# Tuning a helical minibinder against an Rha family transcriptional regulator

The starting design is an 85-residue minibinder that lays two helices against an Rha family transcriptional regulator from Comamonadaceae, possibly a single domain of that protein. All structures and binding effects here come from computation rather than measurement.

Target: MRFTDWLDAEPGRNKAVAEHFGLTPSAITHWRRAVPRSRMHELHALTQGAVDFAGMLPRSRGPAAPADPDPGVD

Starting binder: SMQKQAEAVADVAEGNINDFASAIKARASRKSIESRRDDAKIALEVLQDLLEMNPKASKKLIMRFYSLLARFKVLEKKAKELENQ

The predicted pose of the binder on its target:
């Protein structure tokens, strides 16, 4: 499963992960988008394999929107 | 298994590479292109790490990795060319 979904599955998981790594809950909230590469193996073990490595990576966003066509004209 | 985890990471890397390609084709903002490049890069780095840790990784998966990496490098060059315009 995704790390963000695992964090949301039970209350207090953000705090528990923060305490394990010696980080703030805010730092763990940033990990919802992407887990640091150096922490992925330890996090996989901490979650007992519930969060796989694919679930720790940035998610595919879908088709890109074009940039504003004339930002200099506004 | 390690093989299955690496295959799942390869699927993520392919999706992130497709997003990067889409951003270039659409002439998305510089920030959007750079962010999608970085997402694709980290997925490929994780895939490389998993393959290096698994000496029994299938040849098909190793070939898939190098194919994805080659595609990513072409896209990096295109993104840089747009930046220099």
């Amino acid at each position: 499963m995704r790390f963000t979904d695992w964090l949301d599955a039970e209350p207090g998981r953000n705090k528990a992960v923060a305490e394990h790594f010696g980080l703030t809950p805010s730092a763990i909230t940033h990990w919802r988008r992407a887990v640091p590469r150096s922490r992925m193996h330890e996090l996989h073990a901490l979650t007992q394999g519930a969060v796989d490595f694919a679930g720790m990576l940035p998610r595919s966003r879908g088709p890109a929107a074009p940039a504003d066509p004339d930002p200099g004209v506004d | 298994s390690m093989q299955k985890q690496a295959e799942a990471v390869a699927d993520v890397a392919e999706g992130n590479i497709n997003d990067f390609a889409s951003a270039i084709k659409a002439r998305a903002s510089r920030k959007s292109i750079e962010s999608r490049r970085d997402d694709a890069k980290i997925a490929l780095e994780v895939l490389q790490d998993l393959l290096e840790m698994n000496p029994k990784a299938s040849k098909k998966l190793i070939m898939r990795f190098y194919s994805l990496l080659a595609r990513f490098k072409v896209l990096e060059k295109k993104a840089k060319e747009l930046e220099n315009q």

The binder's Val9, Val12, Val46 and Leu50 cover a hydrophobic patch formed by target Met40, Phe53, Ala54 and Leu57. On the first binder helix, Asn16, Asp19 and Ser22 hydrogen-bond along the target loop from Pro58 to Ala64. On the second, Asp39 forms salt bridges with target Arg33 and Arg61, while Glu45 and Asp49 pair with target Arg37.

Every substitution is in the binder, and each mutant is compared with the parent sequence, meaning the best design up to that point.

## The target loop and the helices beside it

The first mutant has isoleucine in place of Ser22, serine in place of Arg27, and aspartate in place of both Ser32 and Glu45. It comes out ahead in the prediction and becomes the parent sequence. Position 22 trades a hydrogen bond to the backbone of target Ala64 for nonpolar contact with Pro63. The shorter Asp45 keeps the salt bridge to target Arg37 and also rests against it, while Ser27 and Asp32 have no lasting partners. Binder Asp39 loses its bridge to target Arg61, so the exchange is mixed, and no single substitution can take the credit.

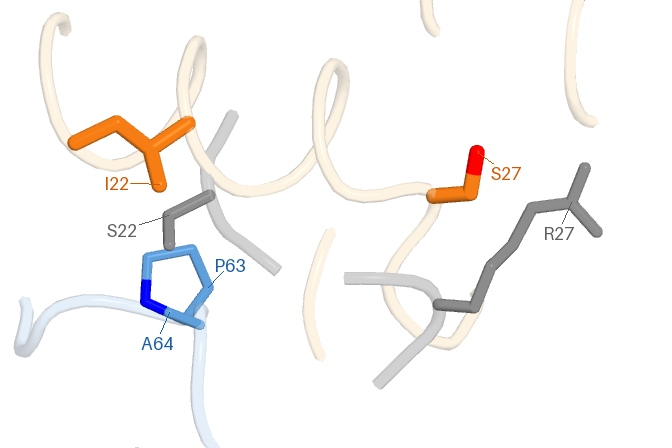
Isoleucine in place of Ser22 and serine in place of Arg27, shown with target Pro63 and Ala64, with old side chains gray, new ones orange and target residues blue. In every panel, a dashed line is a polar contact in that particular model; only those that persist from model to model count as bonds in the text.

Glutamine in place of Val12, with tyrosine in place of Ala23, is predicted to be tolerated without any gain, so the parent stays. Gln12 still meets target Leu57 and gives up Ala54 and Arg59 for a hydrogen bond to the Pro58 backbone. Tyr23 only grazes target Arg61. Binder Asn16 and Arg36 lose their bonds to target Ser60, so gains and losses may cancel.

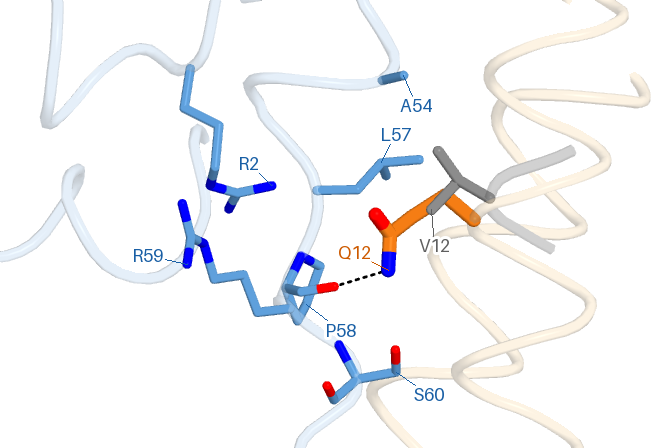
Glutamine in place of Val12, with target Ala54, Leu57, Pro58 and Arg59.

With tyrosine in place of Ile22 and aspartate in place of Ile42, the mutant scores below the parent. Tyr22 lets go of target Pro63. Ile42 lies against target Arg37 and Pro58, whereas Asp42 hardly reaches Leu57. A short, charged side chain is costly to strip of water and probably a poor replacement for that packing, though either substitution could contribute.

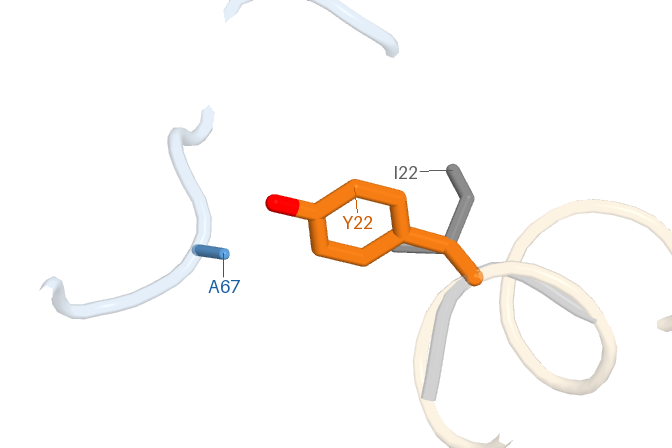
Tyrosine in place of Ile22, with target Ala67 and the old binder laid onto the new pose.

Tyrosine in place of Ala8 and asparagine in place of Ser35 are together predicted to be severely damaging. In the parent, Ala8 just brushes target Ala54, as Ser35 does Arg33. The mutant cannot be placed reliably on the target, so its contacts are unknown. A large ring at position 8 may crowd a spot where the helix passes close.

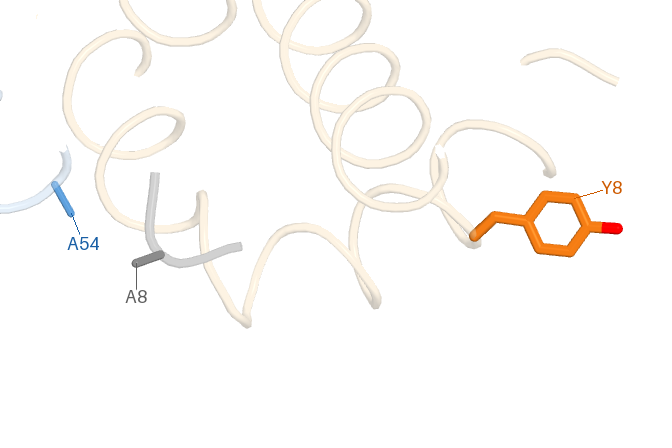
Tyrosine in place of Ala8 beside target Ala54, with the mutant laid onto the parent's pose.

Pairing tyrosine in place of Ile22 with tyrosine in place of Arg36 comes out level in the prediction, and neither is kept. The rings find no stable partners, and the contacts of Ile22 with target Pro63 and Arg36 with target Ser60 disappear. Removing a positive charge near target Arg33 may compensate. Since Tyr22 is tolerated here, Asp42 looks the likelier cause of the earlier decline.

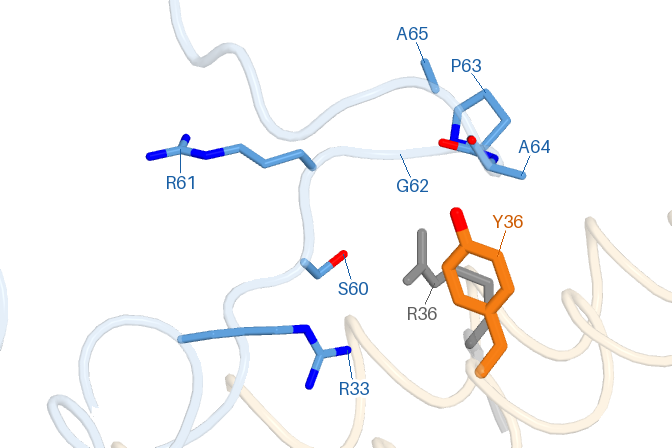
Tyrosine in place of Arg36, with target Arg33 and the loop from Ser60 to Ala65.

## The hydrophobic patch and its polar border

Tryptophan in place of Asp39, together with leucine in place of Val46, scores far below the parent. Asp39 normally bridges to target Arg33, hydrogen-bonds to Ser60 and touches Pro58, while Val46 sits against target Met40 and Leu57. No trustworthy arrangement emerges for the mutant. Losing the charge pair and adding bulk at the centre are both plausible causes.

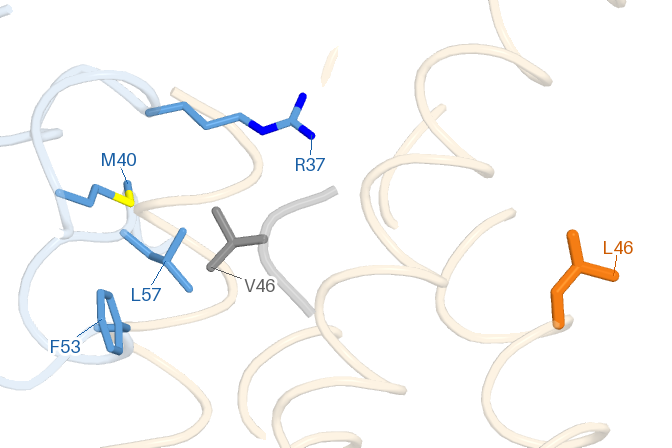
Leucine in place of Val46, overlaid on the parent's pose with target Arg37, Met40, Phe53 and Leu57.

Another mutant puts phenylalanine in place of Ala8, tryptophan in place of Val12, glutamate in place of Ser35 and glutamine in place of Asp45. It falls far behind in the prediction, and its position on the target is uncertain. The aromatic rings may not fit around target Ala54 and Leu57, and neutral Gln45 cannot preserve the salt bridge to target Arg37.

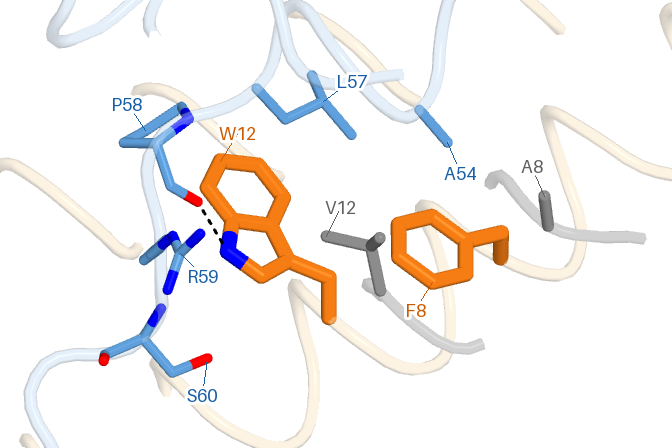
Tryptophan in place of Val12 and phenylalanine in place of Ala8, with target Ala54 and Leu57 through Ser60.

Next come leucine in place of Ala23, asparagine in place of Asp32, glutamate in place of Arg36 and threonine in place of Ile42. This set is predicted to be strongly damaging. Positions 23 and 32 hold no lasting contact before or after, and binder positions 36 and 39 lose their hydrogen bonds to target Ser60. Thr42 gives up target Arg37 and Pro58 and merely skims Leu57. That resembles Asp42, suggesting that this site needs a larger nonpolar side chain.

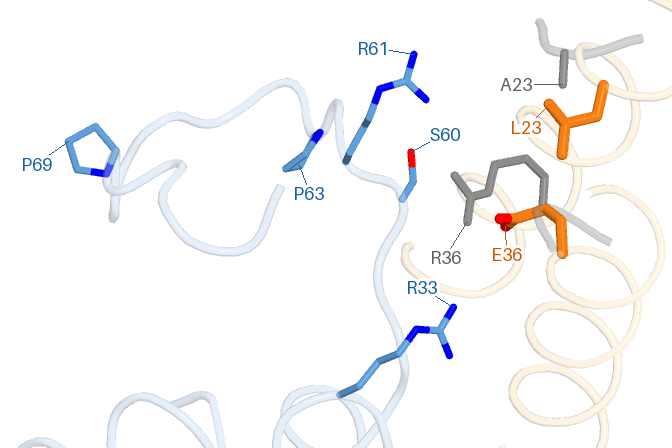
Glutamate in place of Arg36 and leucine in place of Ala23, with target Arg33, Ser60, Arg61 and Pro63.

A mutant carrying valine in place of Asp19, isoleucine in place of Ser35, tyrosine in place of Asp45 and serine in place of Met53 scores far below the parent. There, Asp19 lies along target Ser60 and Arg61, Asp45 pairs with target Arg37, and Met53 leans on target His41. The new complex is too uncertain to read, but removing two acids facing an arginine-rich surface is probably costly.

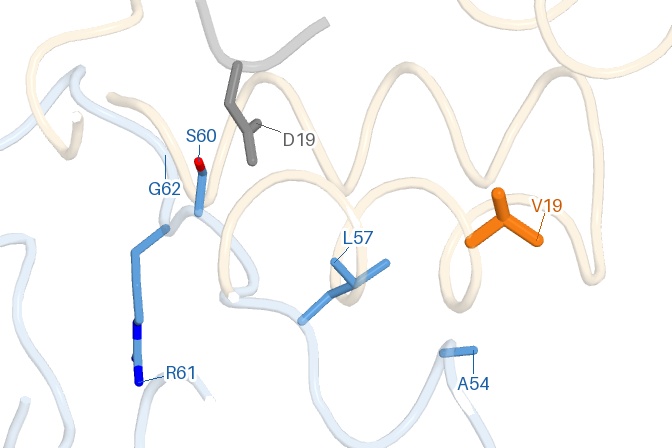
Valine in place of Asp19, overlaid on the parent's pose with target Ser60, Arg61 and Gly62.

Combining histidine in place of Gln5, isoleucine in place of Val12, tyrosine in place of Ala23 and aspartate in place of Arg36 is predicted to be very damaging. The substitutions affect residues that meet target His44 and Phe53 (Gln5), Ala54, Leu57 and Arg59 (Val12), and Ser60 (Arg36). With no dependable placement for the mutant, the contacts do not explain so large a drop.

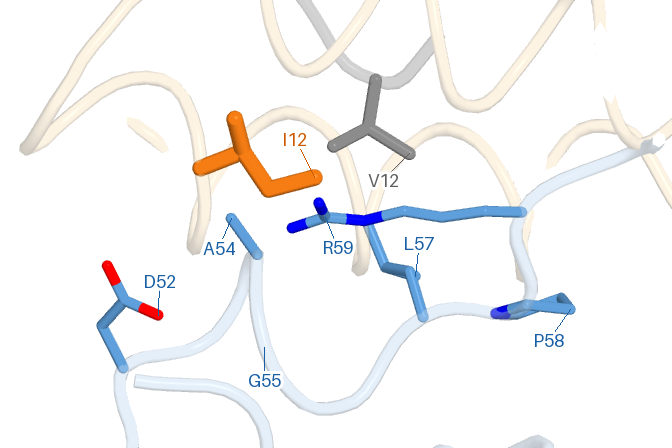
Isoleucine in place of Val12, overlaid on the parent's pose with target Ala54, Leu57 and Arg59.

Phenylalanine in place of Gln5 plus serine in place of Asp19 comes out far behind in the prediction, without a credible bound arrangement. Phenylalanine cannot reproduce the hydrogen bond to target His44, and serine offers less reach and no charge beside target Ser60 and Arg61. Both mutants lacking Asp19 fare badly, which suggests that it matters, although neither isolates it.

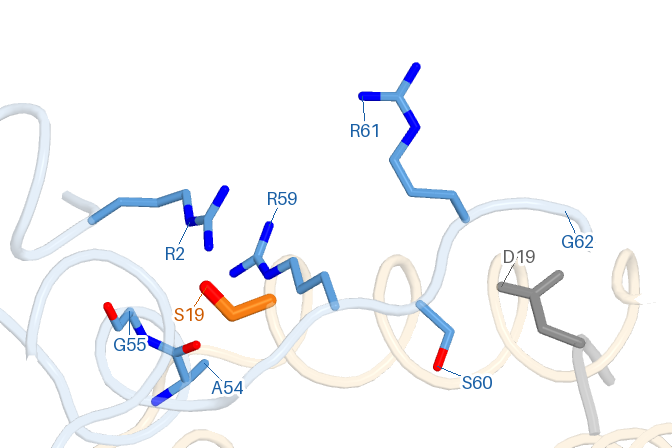
Serine in place of Asp19, overlaid on the parent's pose with target Arg59 through Gly62.

## Around target Leu57 and Pro58, and out to the rim

With leucine in place of both Asn16 and Ile42, the mutant scores above the parent, and both substitutions are carried forward. Leu16 replaces hydrogen bonds to the backbone of target Pro58 and Ser60 with packing against the same residues. Leu42 keeps target Arg37 and shifts from Pro58 to Met40 and Leu57. Leucine branches farther from the backbone than isoleucine, which may help it reach the hydrophobic patch, but the gain belongs to the pair.

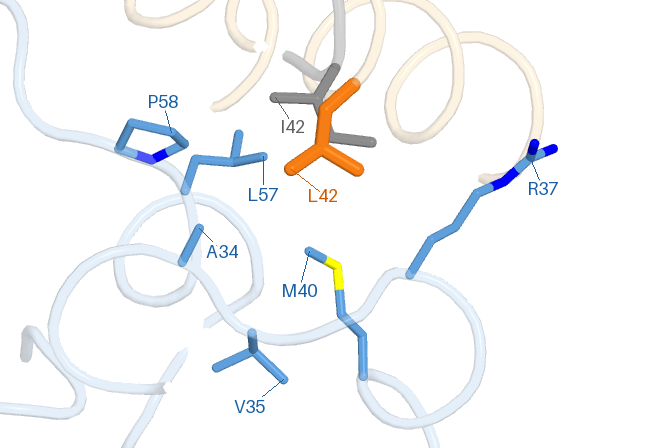
Leucine in place of Ile42, with target Arg37, Met40, Leu57 and Pro58.

On this new parent sequence, tryptophan in place of Gln5 and glutamate in place of Arg36 are predicted to be tolerated, with no advantage, and are not kept. Trp5 retains target Phe53 and adds contact with His44. Glu36 removes a positive charge near target Arg61 but finds no regular partner. Position 5 can evidently hold a ring, so bulk there is unlikely to explain the His5 and Phe5 mutants.

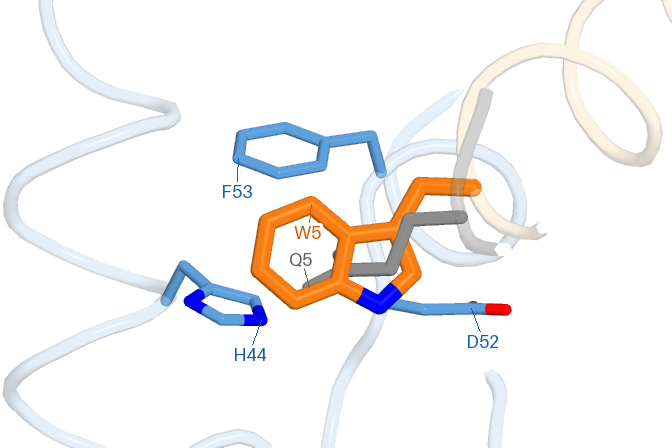
Tryptophan in place of Gln5, with target His44, Asp52 and Phe53.

Histidine in place of both Gly15 and Leu16, glutamine in place of Leu42 and leucine in place of Val46 leave the mutant far behind in the prediction. His15, like glycine, scarcely meets target Ser60, and His16 hydrogen-bonds to the backbone of target Pro58. Leu46 adds target Phe53 and Leu57 to its Met40 contact, but Gln42 loses target Arg37 and Met40 and keeps only glancing contacts. A polar residue at 42 is again a reasonable suspect, and the added contacts do not rescue the mutant.

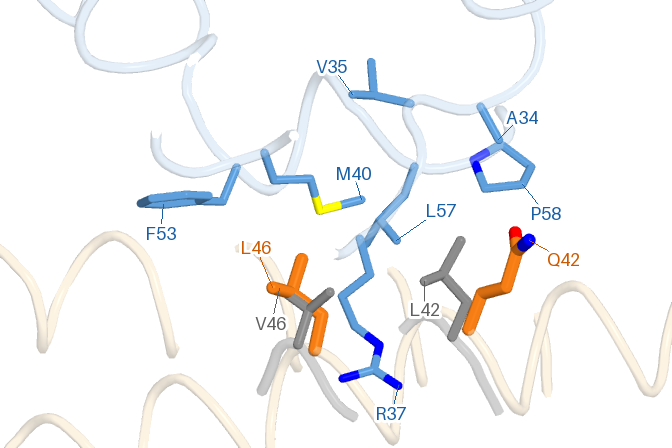
Glutamine in place of Leu42 and leucine in place of Val46, with target Arg37, Met40, Phe53 and Leu57.

Aspartate in place of Arg36 with histidine in place of Met53 scores about even with the parent, which is retained. Asp36 turns a like-charge encounter with target Arg61 into a salt bridge. His53 loses hold of target His41, which instead hydrogen-bonds to binder Asp49. These effects may offset one another, or each may be small.

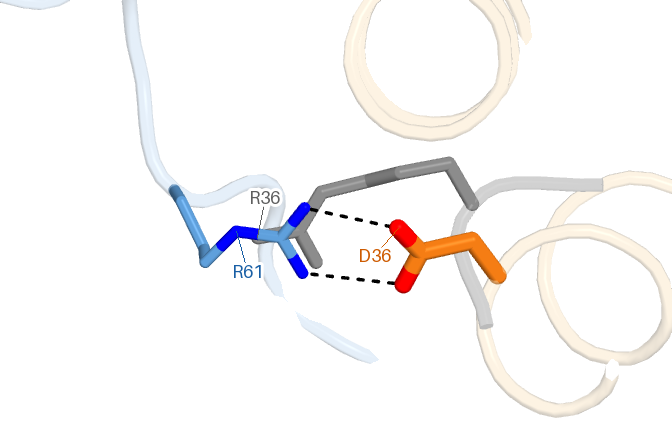
Aspartate in place of Arg36, with target Arg61.

Serine in place of both Val12 and Ile22 is predicted to be advantageous, and both are kept. Ser12 has only faint contact with target Ala54 and Leu57, where valine sits snugly. Ile22 has no persistent contact in this parent, whereas Ser22 restores the starting hydrogen bond to the backbone of target Ala64. Nearby, binder Ala26 settles against Ala64, Ser27 bonds backbone to backbone with target Ala67, and Ser35 hydrogen-bonds to target Arg61. A closer hold on the loop plausibly outweighs the lost packing, though the two serines are not tested separately.

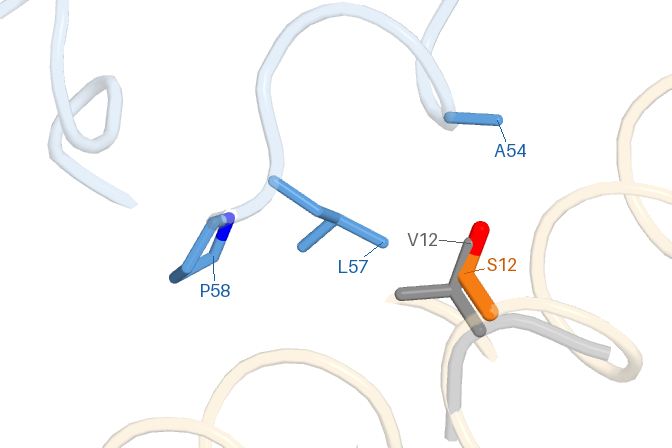
Serine in place of Val12, with target Ala54, Leu57 and Pro58.

## The whole interface

That last mutant is the best design overall, far ahead of the start in the prediction and with a confidently modelled interface. It carries Ser12, Leu16, Ser27, Asp32, Leu42 and Asp45, with position 22 back to serine.

Final binder: SMQKQAEAVADSAEGLINDFASAIKASASRKDIESRRDDAKLALDVLQDLLEMNPKASKKLIMRFYSLLARFKVLEKKAKELENQ

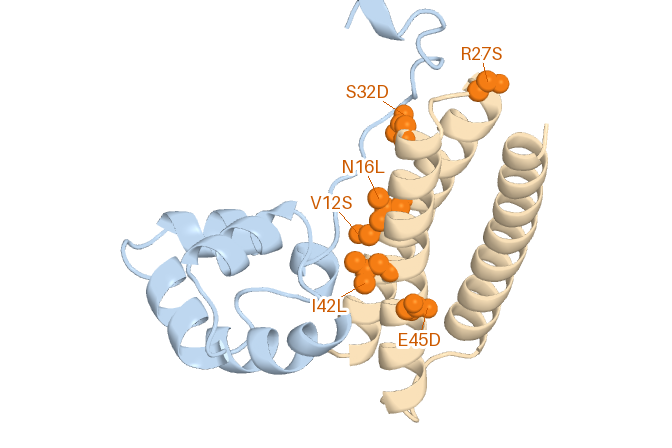
The final complex, with the target pale blue, the binder pale orange and side chains that differ from the start as orange spheres.

The predictions favor a nonpolar centre of moderate size: binder Val9, Leu42, Val46 and Leu50 over target Met40, Phe53 and Leu57, with Leu16 against target Pro58. Around it they favor acids facing the target's arginines, with Asp45 and Asp49 at Arg37, Asp39 at Arg33 and Arg61, and Asp32 now also at Arg61. Small polar side chains at binder positions 19, 22 and 35 supply hydrogen bonds to the target loop. Binder position 36 accepts varied chemistry, and position 12 accommodates serine, valine or glutamine.

The most consistent thing to avoid is a polar or charged residue at binder position 42. The predictions also disfavor mutants with an aromatic ring at 8, leucine at 46, or no acid at 19, 39 or 45, though each of these warnings rests on substitutions made in combination.